Biochemist: The target is a DUF4296 domain-containing protein from Cytophagales: MRTIKWAVMLIFLSCNENSKPPKDILGREKMAEILADIHMAESRVSKMNLRSMDSSVVVFSKLQQDIWAKYEVDSSLYNKSYSYYASNPEAMNSLYEIVTQKLEKTDTTSVKQ

The starting design is a 77-residue minibinder: PPISLLTVYAFLREKLNKEDAKKLQEALQKFVEKFSEKEVQEIFYEIIAKIDKAGNKKEAKKVAKEIIEKIKKKLKQ

Where do they meet?

Structural biologist: On the target's helices. The binder's first helix covers a hydrophobic patch of target Val45, Met53, Val57 and Phe60, with hydrogen bonds to target Glu42, Asp54 and Ser75. All structures and binding effects here come from computation, not measurement.

Biochemist: What does the first trial, isoleucine 3 to tyrosine in the binder's opening loop, do?

Structural biologist: It is computed to be strongly unfavorable. Ile3 rests against target Tyr82, and with the larger ring no reliable binding arrangement emerges.

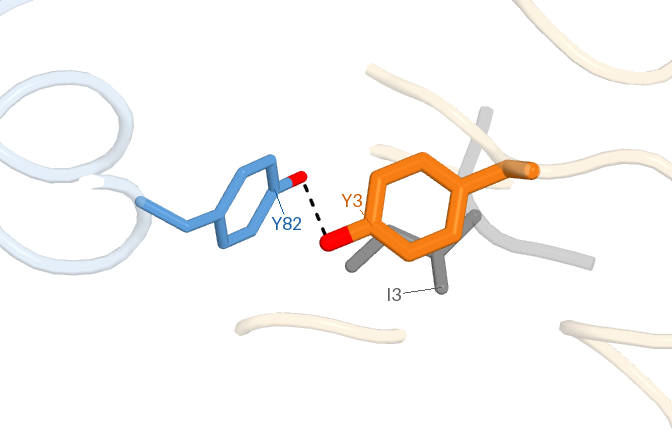
Isoleucine 3 to tyrosine beside target Tyr82, with the old side chain gray, the new one orange and target residues blue. Dashes in these pictures mark polar contacts in a single prediction; only those that persist from model to model count as bonds in the text.

Biochemist: And threonine 7 to arginine, in helix 1?

Structural biologist: The predicted effect is large and positive. Threonine only hydrogen-bonds to target Glu42, whereas arginine lies against target Ile38, Glu42 and Phe60 and hydrogen-bonds to Tyr78. Its length probably supplies packing while its charge suits the glutamate. This becomes the working design.

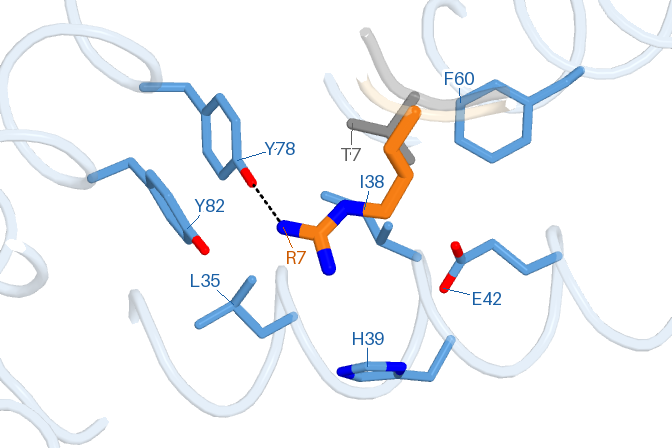
Threonine 7 to arginine among target Ile38, Glu42, Phe60 and Tyr78.

Biochemist: What about leucine 5 to tyrosine, phenylalanine 11 to tyrosine and glutamate 14 to valine, along that helix?

Structural biologist: Together they are computed to be very unfavorable. The original residues meet target Met53, Asn79 and Ser75, respectively. The variant cannot be placed reliably, and no single substitution can be blamed.

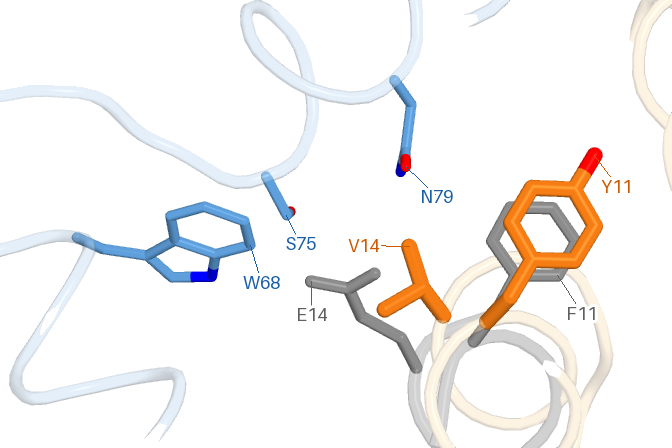
Glutamate 14 to valine and phenylalanine 11 to tyrosine near target Ser75 and Asn79.

Biochemist: Proline 1 to glutamate, alanine 10 to valine and aspartate 52 to threonine?

Structural biologist: The predicted effect is strongly negative. Glu1 keeps target Tyr96 but loses Met92, Val10 adds target Val57, and Thr52 meets target Ser83. Binder Arg13, Gln25 and Tyr45 lose packing, which may outweigh gains such as a salt bridge from Arg7 to target Glu42.

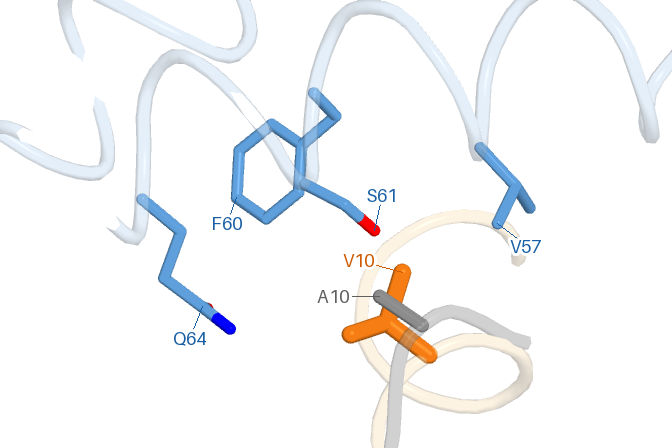
Alanine 10 to valine near target Val57 and Phe60.

Biochemist: How does tyrosine 45 to isoleucine, in helix 3, fare?

Structural biologist: It is computed to be highly unfavorable. The ring leans on target Tyr82 and Ala86, and without it the binder's placement becomes uncertain, suggesting that this design needs that support.

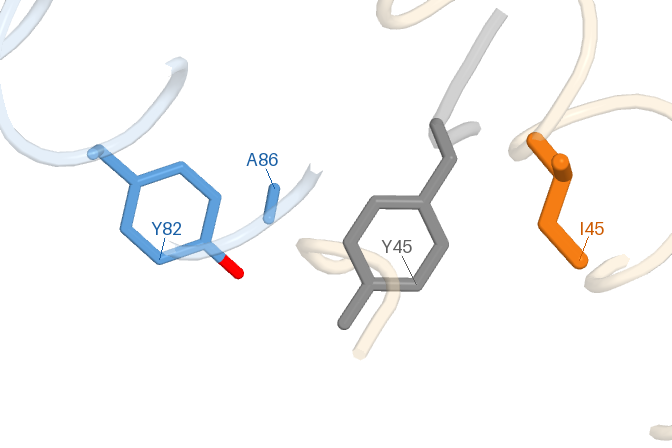
Tyrosine 45 to isoleucine, overlaid on the earlier pose, beside target Tyr82 and Ala86.

Biochemist: And alanine 10 to valine alone?

Structural biologist: That has a large negative predicted effect. Valine keeps target Phe60 and adds Val57, and binder Arg13 gains a salt bridge to target Asp54, but binder Glu14 loses its hydrogen bond to target Ser75. The extra bulk may shift helix 1.

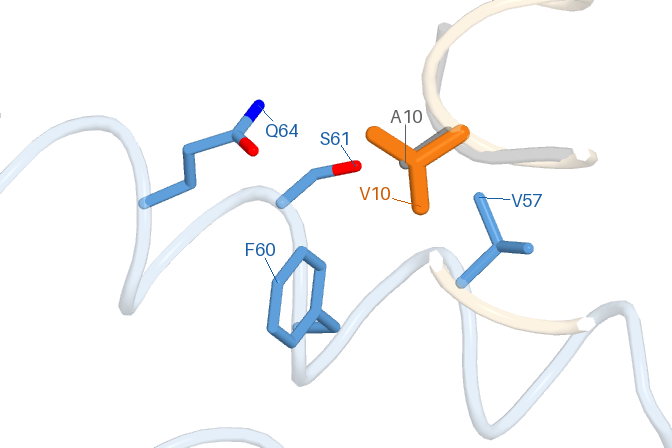
Alanine 10 to valine among target Val57, Phe60, Ser61 and Gln64.

Biochemist: Phenylalanine 11 to tyrosine by itself?

Structural biologist: This is computed to be very unfavorable. Phe11 sits against target Asn79, and one added hydroxyl is enough to leave the complex without a dependable model.

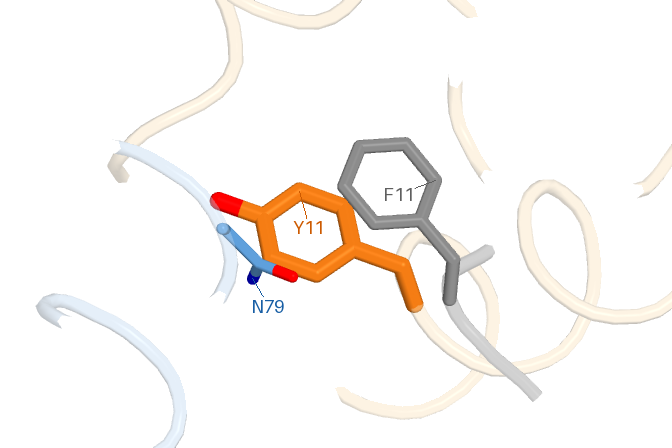
Phenylalanine 11 to tyrosine, overlaid on the earlier pose, beside target Asn79.

Biochemist: What about phenylalanine 11 to tryptophan?

Structural biologist: Again the predicted effect is strongly negative, with no settled placement. Space beside target Asn79 may be too limited for either larger side chain.

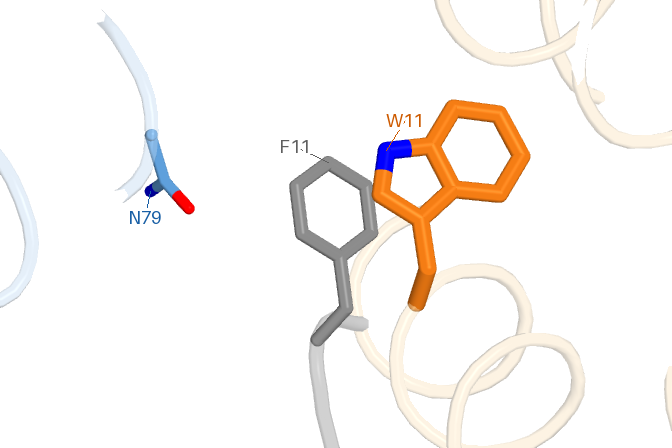
Phenylalanine 11 to tryptophan beside target Asn79.

Biochemist: And proline 1 to phenylalanine, at the binder's tip?

Structural biologist: The substitution is computed to be highly unfavorable. Proline touches target Met92 and Tyr96, while phenylalanine moves to target Met53 and makes a backbone hydrogen bond with Ser46. Those contacts apparently cannot replace the old ones.

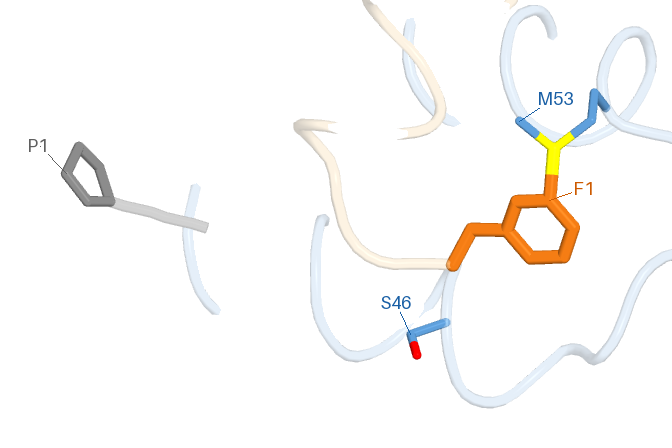
Proline 1 to phenylalanine near target Ser46 and Met53, with the old binder overlaid on the new pose.

Biochemist: Leucine 6 to valine, arginine 7 to lysine and phenylalanine 11 to alanine?

Structural biologist: Their predicted effect is sharply negative, and no clear binding mode remains. All three shorten interface side chains, including Leu6 on target Val45, Ser56, Val57 and Phe60, so lost packing is plausible.

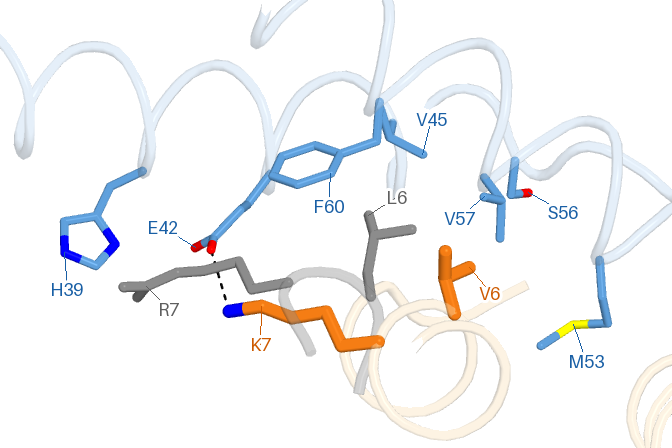
Leucine 6 to valine and arginine 7 to lysine near target Glu42, Val45 and Phe60.

Biochemist: What does tyrosine 45 to leucine do?

Structural biologist: It is computed to be strongly unfavorable. Leucine makes no lasting target contact, binder Arg7 loses target Phe60 and Tyr78, and binder Phe11 loses target Asn79. Helix 3 thus seems to help seat helix 1.

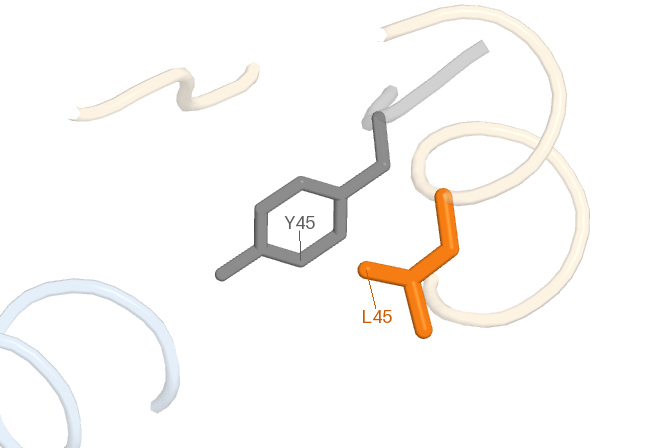
Tyrosine 45 to leucine, with the old binder overlaid on the new pose.

Biochemist: And leucine 6 to isoleucine?

Structural biologist: The predicted effect is negative. Isoleucine retains target Ser56, Val57 and Phe60 but trades Val45 for Met53. Branching nearer the backbone may fit this patch less well.

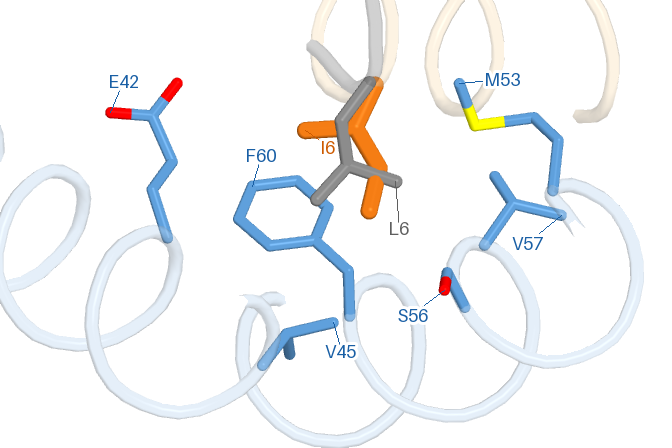
Leucine 6 to isoleucine among target Val45, Met53, Ser56, Val57 and Phe60.

Biochemist: Suppose leucine 6 to isoleucine comes with isoleucine 3 to phenylalanine and glutamate 14 to tryptophan?

Structural biologist: That combination is computed to be very unfavorable. It removes the carboxylate that bonds to target Ser75 and adds two bulky rings, but the modelled complex is too uncertain to show the cause.

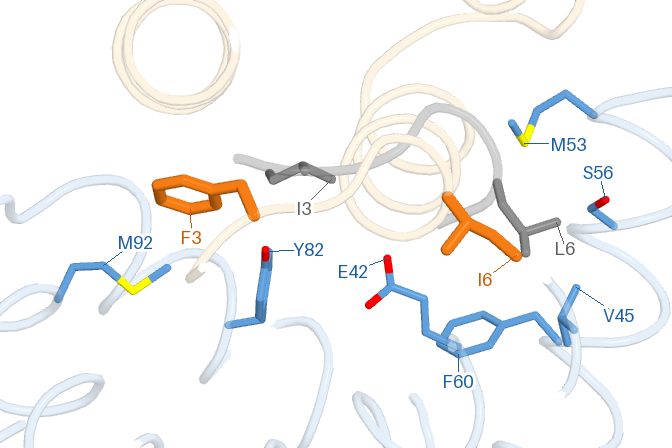
Leucine 6 to isoleucine and isoleucine 3 to phenylalanine near target Val45, Phe60 and Tyr82.

Biochemist: Serine 4 to leucine, leucine 6 to tyrosine and arginine 7 to lysine?

Structural biologist: The predicted effect is large and negative, with no trustworthy placement. Binder Ser4 and Arg7 both engage target Glu42, and leucine cannot make serine's side-chain hydrogen bond, which may contribute.

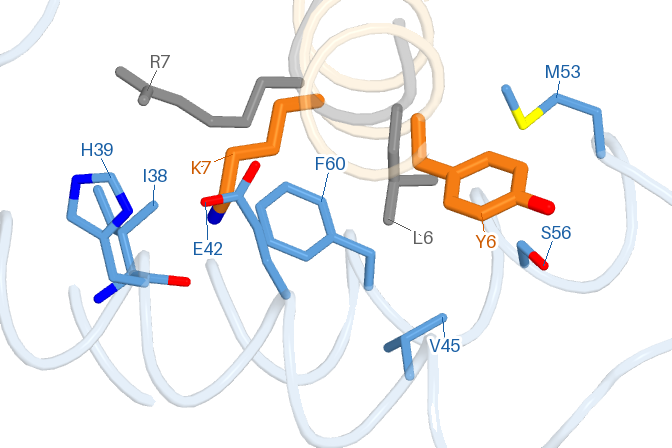
Leucine 6 to tyrosine and arginine 7 to lysine, overlaid on the earlier pose, near target Glu42 and Phe60.

Biochemist: How about leucine 5 to asparagine, phenylalanine 11 to leucine and glutamate 14 to arginine?

Structural biologist: These are computed to be highly unfavorable. Asn5 only grazes target Met53, Leu11 leaves target Asn79, and Arg14 lacks the hydrogen bond to target Ser75. New polar contacts elsewhere apparently do not compensate.

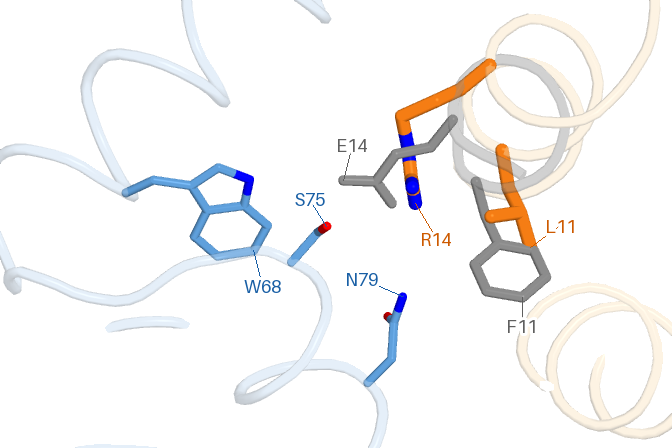
Glutamate 14 to arginine and phenylalanine 11 to leucine near target Ser75 and Asn79.

Biochemist: And tyrosine 9 to leucine, alanine 49 to isoleucine and aspartate 52 to threonine?

Structural biologist: The predicted effect is positive. Leu9 keeps target Met53 and Val57 but gives up a hydrogen bond to Asp54, which binder Arg13 and Gln25 now engage. On helix 3, Ile49 reaches target Ala86, and Thr52 settles against target Asn79 and Ser83. Broader packing may explain the gain, though no substitution is isolated. All three join the working design.

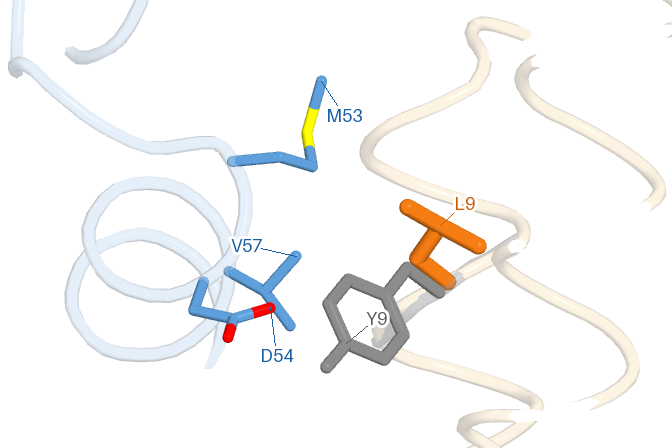
Tyrosine 9 to leucine beside target Met53, Asp54 and Val57.

Biochemist: Asparagine 17 to glutamate, tyrosine 45 to isoleucine and leucine 75 to isoleucine?

Structural biologist: They are computed to be roughly neutral and are not kept. Binder positions 17, in a loop, and 75, in helix 4, stay off the interface, while Ile45 merely brushes target Ala86. Binder Ile49 may now supply the support that previously required Tyr45.

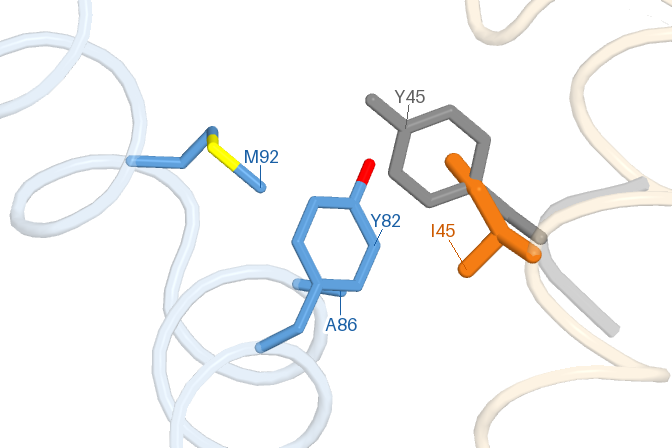
Tyrosine 45 to isoleucine near target Tyr82, Ala86 and Met92.

Biochemist: What about glutamine 29 to lysine, in helix 2?

Structural biologist: The predicted effect is negligible, so the working design stands. Glutamine only skims target Met53 and lysine has no stable contact, so little seems at stake.

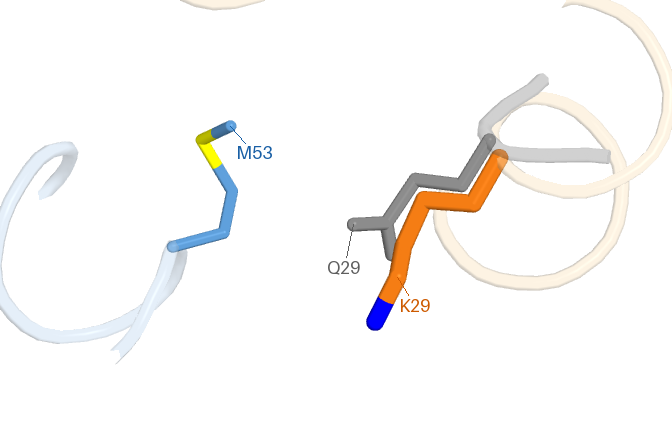
Glutamine 29 to lysine near target Met53.

Biochemist: Which design is best overall?

Structural biologist: The one carrying threonine 7 to arginine, tyrosine 9 to leucine, alanine 49 to isoleucine and aspartate 52 to threonine. It is computed to be far more favorable than the start, with a confidently modelled interface: PPISLLRVLAFLREKLNKEDAKKLQEALQKFVEKFSEKEVQEIFYEIIIKITKAGNKKEAKKVAKEIIEKIKKKLKQ

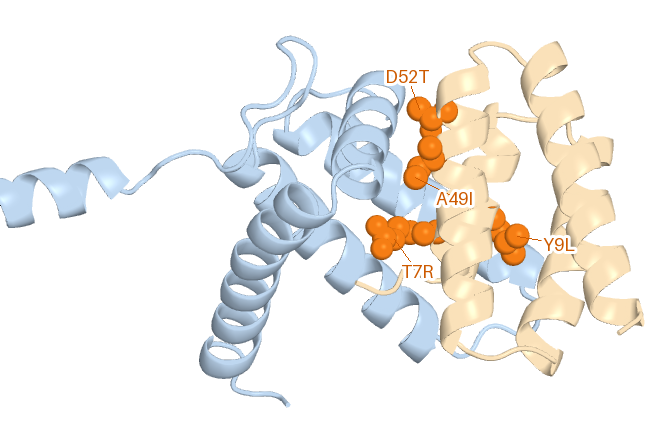
The final complex, with the target pale blue, the binder pale orange and the substituted side chains as orange spheres.

Biochemist: So what does this target want from a binder?

Structural biologist: The predictions favor arginine at binder position 7, reaching target Glu42 and Tyr78, with leucine at 6 and a small alanine at 10 over target Phe60. They favor keeping binder Pro1, Ile3 and Phe11 for packing. Polar partners remain around that core: binder Ser4 for target Glu42, binder Glu14 for target Ser75 and Asn79, and binder Arg13, Lys22 and Gln25 for target Asp54. Binder Leu9, Ile49 and Thr52 are favored as a set.

They disfavor larger side chains at binder positions 1, 3, 10 and 11, isoleucine at 6, and replacing Tyr45 when helix 3 has little other hold on the target.